# A minibinder against a lysine-lined hydrophobic site

The site posed a mixed chemical problem: isoleucines and a leucine offered nonpolar surface to bury, while nearby lysines, a glutamate and an exposed loop backbone needed water or polar partners. The target was a mannosyl-glycoprotein endo-beta-N-acetylglucosamidase-like domain-containing protein from Candidatus Roizmanbacteria, and the binder was a helical miniprotein of 86 residues. All structures and outcomes here were computed from models of the interface, not measured.

Target sequence: MKKTITSSLFISILLFLPSFFPSMAYAQKTAENSAELINYQVQENSTIRFIKTKIVIKKVLDKYNSPLANSAETFTSTCIALDFDCYLLPAIAGLESSFGLYVYSNSNNPFGWGRGHTLFPNWSIAIKTVGKKLKEDYIDKGANSIEKIAPIYAESPTWALRVSYFRQIFEKEETNINFILTEKGVKL

Starting binder: SEEKAQAALDAIQSGDPNVDFSEQADVLIENGYTNRDTYKILLIALILTKHPIIRRKLIAAMKKLAKEAGLEGVFERAIARFRAAQ

Predicted structure:
């Protein structure tokens, strides 16, 4: 297959505004405690993070009656194995296909790949293939911002904002779940 | 063993109302999970399920584990937050 369709690949990337200095940061010199917290979270988080992430994705997709809800484990294992934002692929599917509700006939392509015409055998292969391509061809090569990827693929100047809107839906659900999981006093 | 722990995780998340959640929690603990992590796994399953029998059985298993582990206050606050979120 020709690579003339590479420009149709979509990636959500952050636009970082310059003058926002985290002076309050900040440094926070809390760095001296980071090693213990990191080790504890890493050990606690591997199974807990996986299960929590899967549940967030499934609950959101179920709310939208998405056929991708049954792929929540695949979304989760893909982002963890490839080490990128776990809500990125679901958010792209939200924008491109209303979470898989509106796809080119028999394509199993919820991500708008090849302008929606790329065919995959099933949802799981689509998720893994697009995730791997995003990681290897864009993220690992330094295209970790919408500005660097949008000229390659995005046809709309509002693409990044719209993907971010869908991603926020998953973040809000995670926040709700974390509130139930918290063991300490409120820290809102 | 890692296989036994994974089977217990799968059973807890299975949606099967016949699962003995306290027994599965014991399997996790026997295979390297802390009381606190096992408690969180049960709570995440409670957040997911819509099945009223599974919900009641999970709450009972969480209460038993919390009593054994000294987490009663954590349990009471978590249940309050869960019910407020319904």
């Amino acid at each position: 297959m020709k690579k003339t369709i590479t420009s149709s690949l979509f990636i959500s990337i952050l636009l970082f505004l310059p003058s926002f200095f985290p002076s309050m940061a900040y440094a926070q010199k809390t760095a001296e405690n980071s090693a213990e917290l990191i080790n504890y979270q890493v050990q606690e988080n591997s199974t807990i993070r996986f299960i929590k992430t899967k549940i967030v994705i499934k609950k959101v997709l179920d709310k939208y009656n998405s056929p991708l809800a049954n792929s929540a484990e695949t979304f989760t294992s893909t982002c963890i194995a490839l080490d990128f934002d776990c809500y990125l692929l679901p958010a792209i599917a939200g924008l491109e296909s209303s979470f898989g509700l509106y796809v080119y006939s028999n394509s199993n392509n919820p991500f708008g790949w090849g302008r929606g015409h790329t065919l995959f055998p099933n949802w799981s292969i689509a998720i893994k293939t697009v995730g791997k391509k995003l990681k290897e061809d864009y993220i690992d090569k330094g295209a970790n911002s919408i500005e660097k990827i949008a000229p390659i693929y995005a046809e709309s100047p509002t693409w990044a904002l719209r993907v971010s809107y869908f991603r926020q839906i998953f973040e809000k659900e995670e926040t709700n779940i974390n509130f139930i999981l918290t063991e300490k006093g409120v820290k809102l | 063993s890692e296989e036994k722990a994974q089977a217990a995780l799968d059973a807890i998340q299975s949606g099967d109302p016949n699962v003995d959640f306290s027994e599965q929690a014991d399997v996790l603990i026997e295979n390297g999970y802390t009381n606190r992590d096992t408690y969180k796994i049960l709570l995440i399953a409670l957040i997911l399920t819509k099945h009223p029998i599974i919900r009641r059985k999970l709450i009972a298993a969480m209460k038993k584990l919390a009593k054994e582990a000294g987490l009663e206050g954590v349990f009471e606050r978590a249940i309050a937050r869960f019910r407020a979120a319904q």

At the start, binder helix 3 laid Leu43, Ile44, Ile47 and Leu48 across a patch formed by target Ile51, Ile55, Ile177, Ile180 and Leu181. Helix 1 and the loop residue Tyr33 covered the edge around target Thr47, while helix 5 met the target loop around Glu183. Each trial made substitutions in the best binder so far, called the reference, and was compared with it.

## Helix 5 and the target loop

Trial 1 changed valine 74 to arginine and alanine 78 to methionine. The predicted verdict was strongly destabilizing for binding. In the reference, Val74 rested against target Glu183 and Ala78 grazed target Ile180. The variant could not be placed reliably on the target. Crowding by the longer side chains was plausible, but neither could be blamed individually.

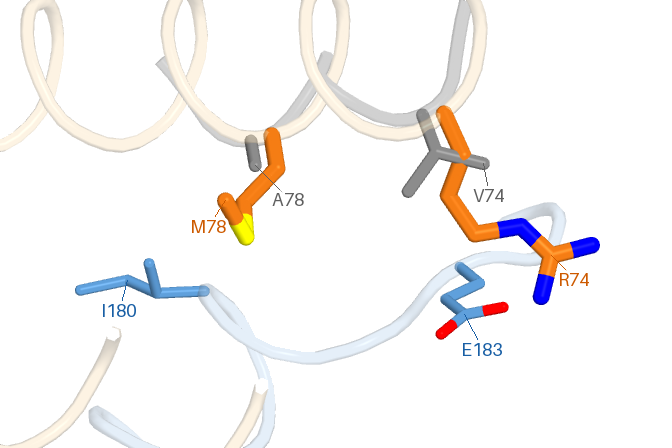
Valine 74 to arginine and alanine 78 to methionine, laid onto the reference pose near target Ile180 and Glu183, with old side chains gray, new ones orange and target residues blue. Each close-up shows one of several predicted models, with close polar atoms joined by dashes; a bond that most other predictions lack is treated as absent in the text.

In trial 2, valine 74 to tyrosine yielded a binder predicted to grip less firmly than the reference. The tyrosine kept the contact with target Glu183, reached Leu181 and hydrogen-bonded to its backbone. Across the interface, however, binder Leu9 lost target Thr47, Tyr33 lost its hydrogen bond there, and backbone bonds replaced the Gln13 side-chain bond to target Lys54. The ring's local gain apparently came at a distant cost.

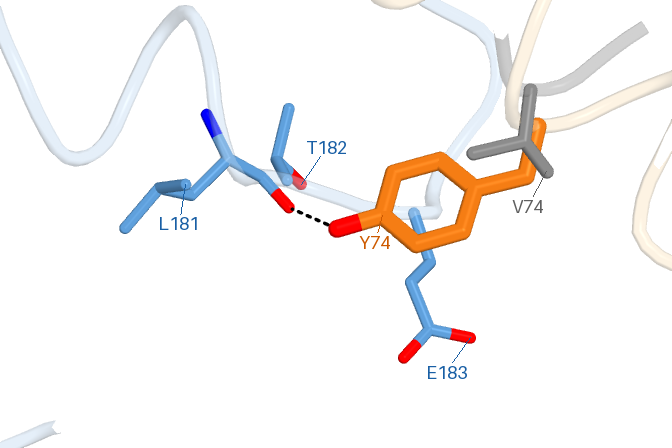
Valine 74 to tyrosine, beside target Leu181, Thr182 and Glu183.

## The central patch and its flanks

In trial 3, the predicted effect of tyrosine 33 to arginine with isoleucine 44 to tyrosine was severely detrimental. Tyr33 had touched and hydrogen-bonded to target Thr47, whereas arginine found no lasting partner. Tyr44 retained target Ile51, Ile55 and Leu181 and added Ile48 and Lys52. The lost edge contact, a bulky polar ring in the central patch, or both could have been responsible.

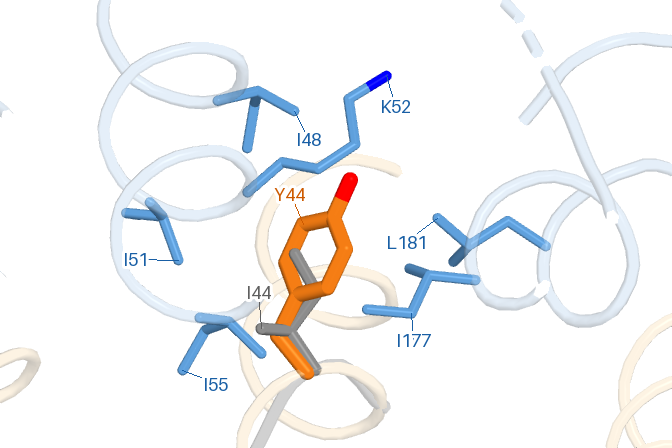
Isoleucine 44 to tyrosine, with the old binder laid onto the new pose, among target Ile48, Ile51, Lys52, Ile55 and Leu181.

Carrying arginine 81 to leucine and alanine 85 to phenylalanine, the trial 4 binder was predicted to bind worse than the reference. Both new helix 5 side chains lay against target Phe179 and Ile180, where Ala85 had only brushed Ile180. Leucine, though, could not replace the hydrogen bonds from Arg81 to the backbone of target Thr182 and Lys184. Extra nonpolar contact seemed a poor exchange for them.

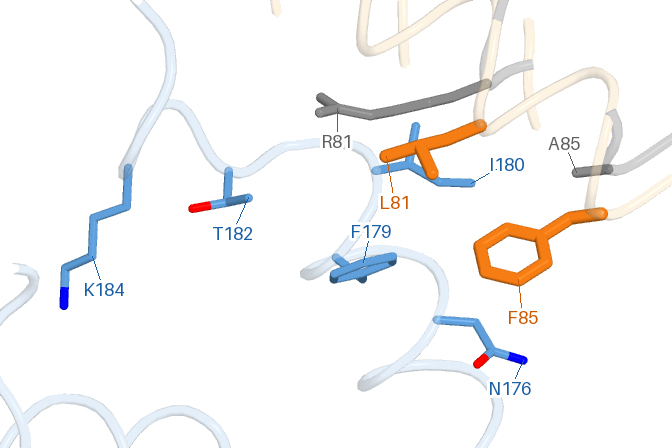
Arginine 81 to leucine and alanine 85 to phenylalanine, near target Phe179, Ile180, Thr182 and Lys184.

After tyrosine 33 to serine in trial 5, predicted binding was greatly reduced. Serine kept a hydroxyl but no longer held target Thr47. The binder shifted, losing the packing of Arg36 against target Glu183 and of Arg81 against Thr182. This single substitution suggested that the large loop side chain helped seat the whole binder.

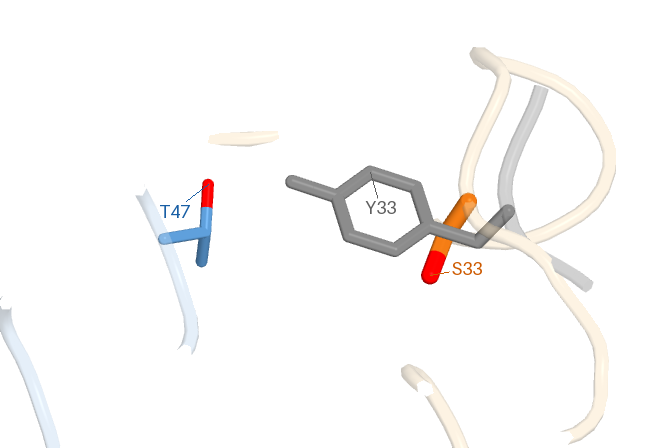
Tyrosine 33 to serine, next to target Thr47.

With arginine 56 to lysine and valine 74 to tyrosine in trial 6, binding was expected to decrease relative to the reference. Position 56, on helix 4, had no persistent target contact with either side chain. Tyr74 again bonded to the backbone of target Leu181, and the same contacts with Thr47 disappeared. The resemblance to trial 2 pointed to the tyrosine.

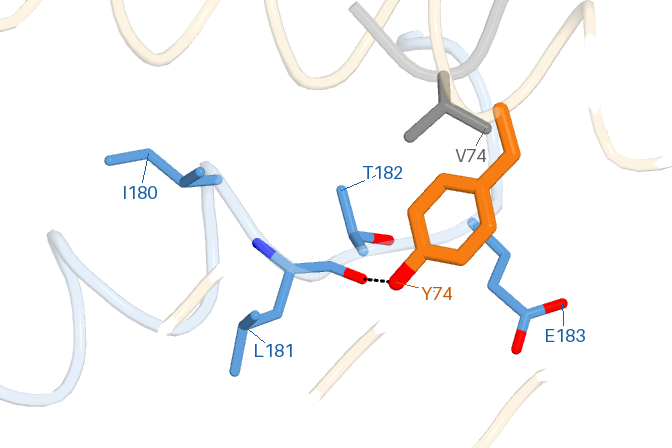
Valine 74 to tyrosine, with target Ile180, Leu181, Thr182 and Glu183.

Trial 7 changed isoleucine 44 to tryptophan and arginine 81 to isoleucine. The computed verdict was strongly destabilizing for binding. The binder adopted a different pose: Trp44 left the central patch for target Lys54, Lys58, Asn70 and Ala72, and Ile81 moved to Lys52, Ile55 and Leu188. An oversized central residue and the missing backbone hydrogen bonds may each have undermined the original arrangement.

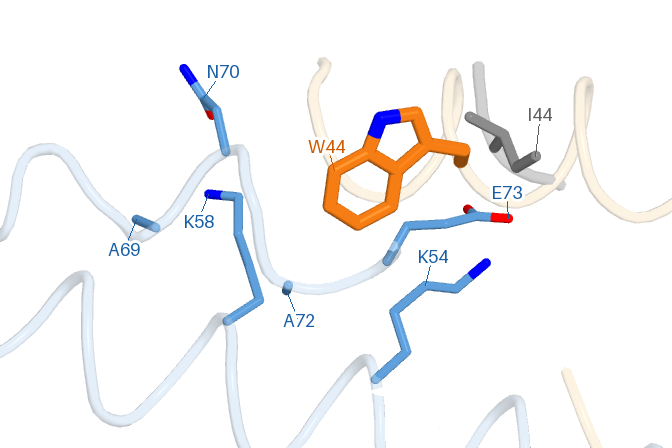
Isoleucine 44 to tryptophan, with the old binder laid onto the new pose, near target Lys54, Lys58, Asn70 and Ala72.

## Around target Ile180

In trial 8, alanine 78 to serine gave a binder predicted to grip more firmly than the reference. Both side chains only skimmed target Ile180 from helix 5. Serine added a hydroxyl with little bulk, but the contacts did not explain the gain. Ser78 was carried forward in the new reference.

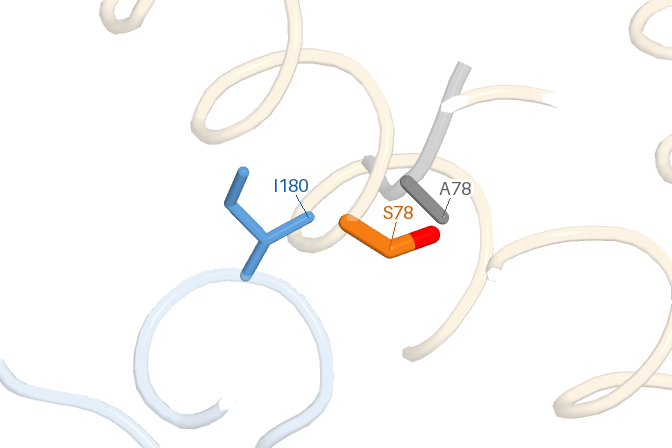
Alanine 78 to serine, beside target Ile180.

In trial 9, the modelled effect of leucine 43 to isoleucine with phenylalanine 82 to valine was detrimental. Leu43 had spanned target Ile180 and Leu181, while isoleucine, branched nearer the backbone, reached only Leu181. Position 82 stayed at the fringe of Ile180. Removing its ring might have disturbed the binder's own packing, but the two effects were not separated.

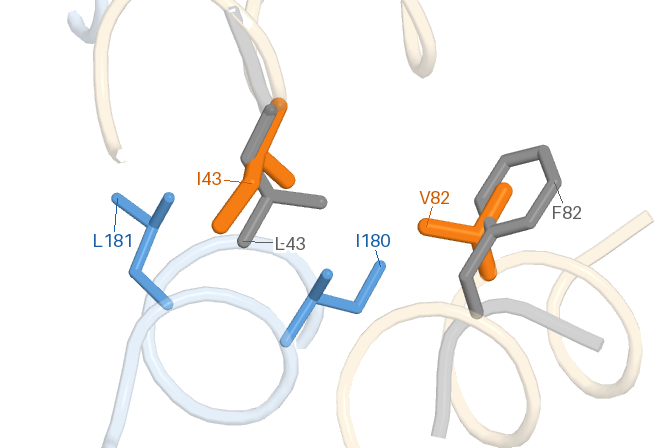
Leucine 43 to isoleucine and phenylalanine 82 to valine, near target Ile180 and Leu181.

## Along helix 3

Carrying aspartate 37 to arginine and serine 78 to threonine, the trial 10 binder was predicted to bind far worse than the reference. Asp37 had hydrogen-bonded to target Asn45 and leaned on Ile48, whereas arginine only grazed Gln43 and Thr47. Thr78 made glancing contacts around target Ile180. The pose shifted, and binder Leu9 and Tyr33 lost target Thr47, possibly because the longer, oppositely charged residue unsettled that edge.

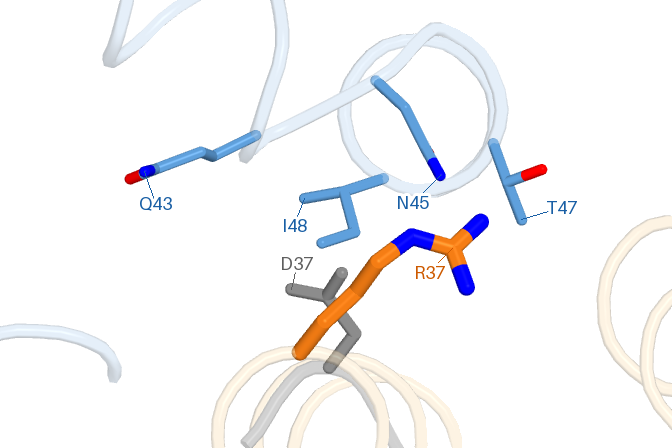
Aspartate 37 to arginine, near target Gln43, Asn45, Thr47 and Ile48.

After isoleucine 47 to tyrosine in trial 11, predicted binding fell sharply. Ile47 had nestled among target Ile55, Lys59, Ile177 and Ile180, with its backbone hydrogen-bonded to Lys59. No dependable pose emerged for the variant, so its contacts were unknown. The space probably could not take a long, rigid ring with a polar tip.

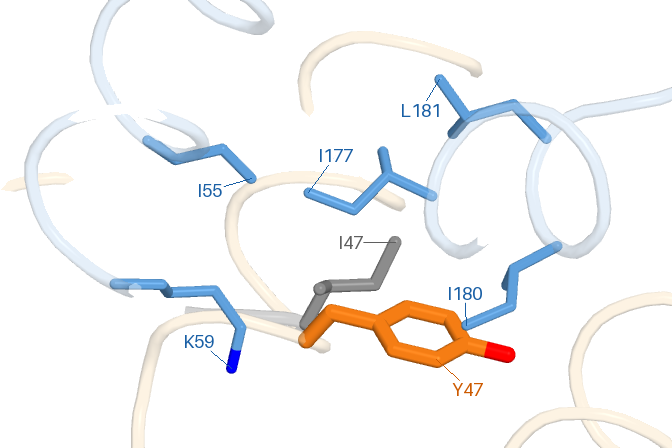
Isoleucine 47 to tyrosine, laid onto the reference pose among target Ile55, Lys59, Ile177, Ile180 and Leu181.

With aspartate 37 to glutamate and isoleucine 44 to leucine in trial 12, binding was expected to increase. Glu37 kept the negative charge and lay against target Asn45 and Ile48, without the earlier hydrogen bond. Leu44 held target Ile51, Ile55 and Leu181 and also reached Lys52, although binder Ile47 lost Ile55. Similar chemistry in a different shape seemed to fit better, though neither substitution could be credited alone. Both joined Ser78 in the reference.

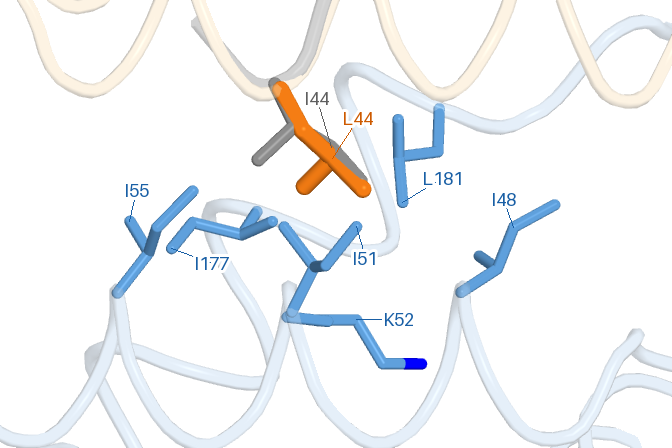
Isoleucine 44 to leucine, among target Ile51, Lys52, Ile55 and Leu181.

Trial 13 changed leucine 43 to valine and arginine 77 to serine. The predicted verdict was roughly neutral, and the reference stood. Val43 lost target Ile180, while Ser77 on helix 5 traded a bond to the Glu183 backbone and contact with Lys184 for contact with Val186. Perhaps in compensation, binder Lys40 reached target Leu181, and Arg81 moved its hydrogen bonding to the Phe179 backbone. Losing Ile180 therefore seemed an incomplete explanation for trial 9.

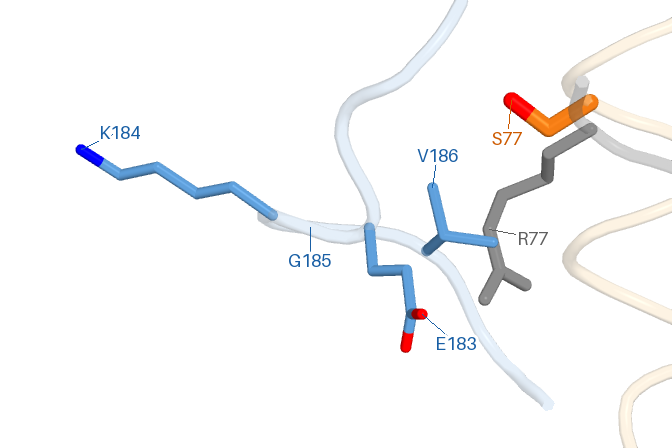
Arginine 77 to serine, beside target Glu183, Lys184, Gly185 and Val186.

## The edge near target Thr47

In trial 14, glutamine 13 to tryptophan produced a binder predicted to grip less firmly than the reference. From helix 1, Gln13 had touched target Ile51 and hydrogen-bonded to Lys54. Tryptophan covered Ile51 and Ile55 but lacked an oxygen to accept that bond, and binder Leu9 lost target Thr47. This position appeared to suit a slimmer, polar side chain.

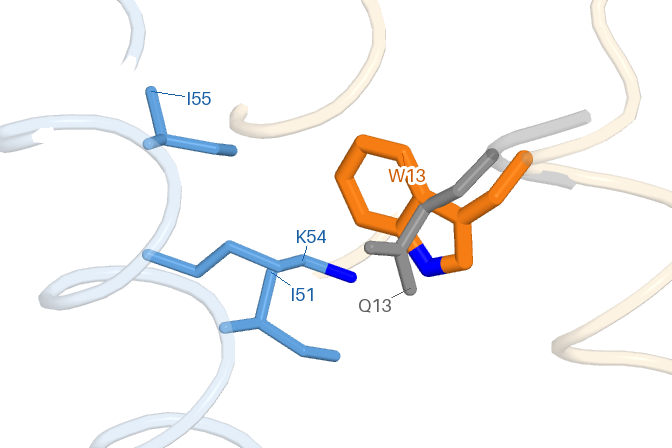
Glutamine 13 to tryptophan, near target Ile51, Lys54 and Ile55.

In trial 15, the predicted effect of tyrosine 33 to phenylalanine was about neutral, and tyrosine was retained. The hydrogen bond to target Thr47 gave way to ring contact with the same residue. Set beside the serine and arginine variants, this suggested that the aromatic ring mattered more than its hydroxyl.

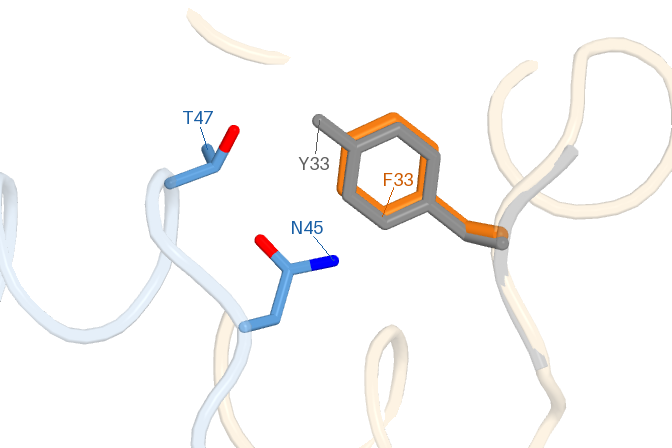
Tyrosine 33 to phenylalanine, beside target Asn45 and Thr47.

## Helix 3 beside the target loop

Carrying leucine 43 to phenylalanine, the trial 16 binder was predicted to bind worse than the reference. The ring kept target Ile180 and Leu181, but the contacts with target Glu183 rearranged. Binder Arg36 lost its salt bridge, Val74 lost contact, and Arg77 exchanged its backbone hydrogen bond for a salt bridge. The added bulk may have forced a less favorable polar network.

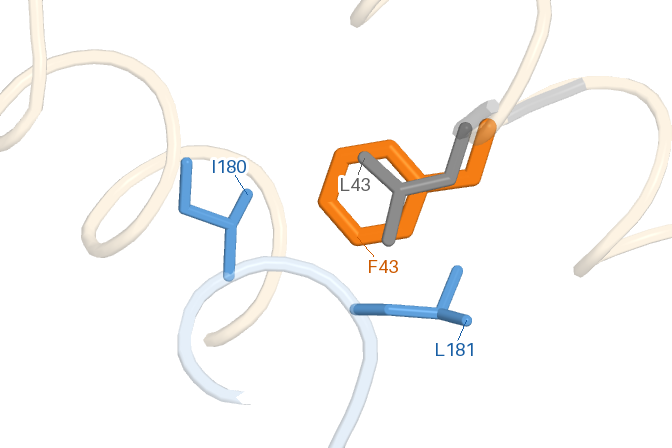
Leucine 43 to phenylalanine, against target Ile180 and Leu181.

## The whole interface

The best design came from trial 12 and carried aspartate 37 to glutamate, isoleucine 44 to leucine and alanine 78 to serine. It was predicted to bind far better than the start, with a confidently modelled interface.

Final binder: SEEKAQAALDAIQSGDPNVDFSEQADVLIENGYTNRETYKILLLALILTKHPIIRRKLIAAMKKLAKEAGLEGVFERSIARFRAAQ

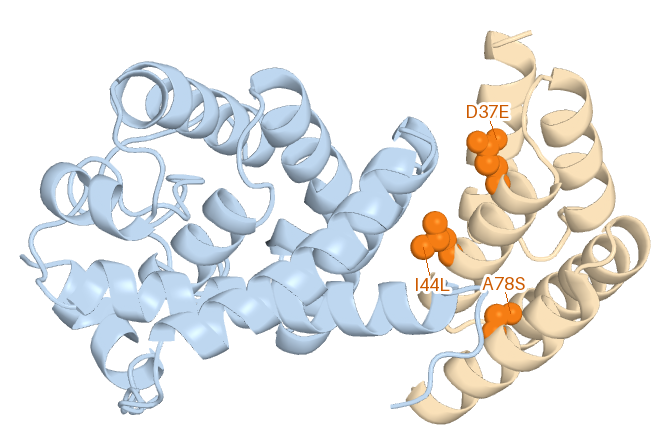
The final complex, with the target pale blue, the binder pale orange and the side chains that differ from the start as orange spheres.

The predictions favored a center of medium-sized aliphatic side chains, with binder Leu43, Leu44, Ile47 and the unvaried Leu48 covering the target's isoleucine-rich patch. Every variant with an aromatic residue at 43, 44 or 47 fared worse, although those at 44 carried other substitutions too.

Around that center, they favored an aromatic ring at binder position 33 against target Thr47, an acidic residue at 37 near Asn45, and glutamine at 13 facing Lys54. On helix 5, they favored compact valine at 74, serine at 78 and an arginine at 81 able to hydrogen-bond to the target backbone, while Arg77 appeared more replaceable. They argued against bulk at 13, 74 and 78, and against gaining local contacts at the expense of the interface's edges.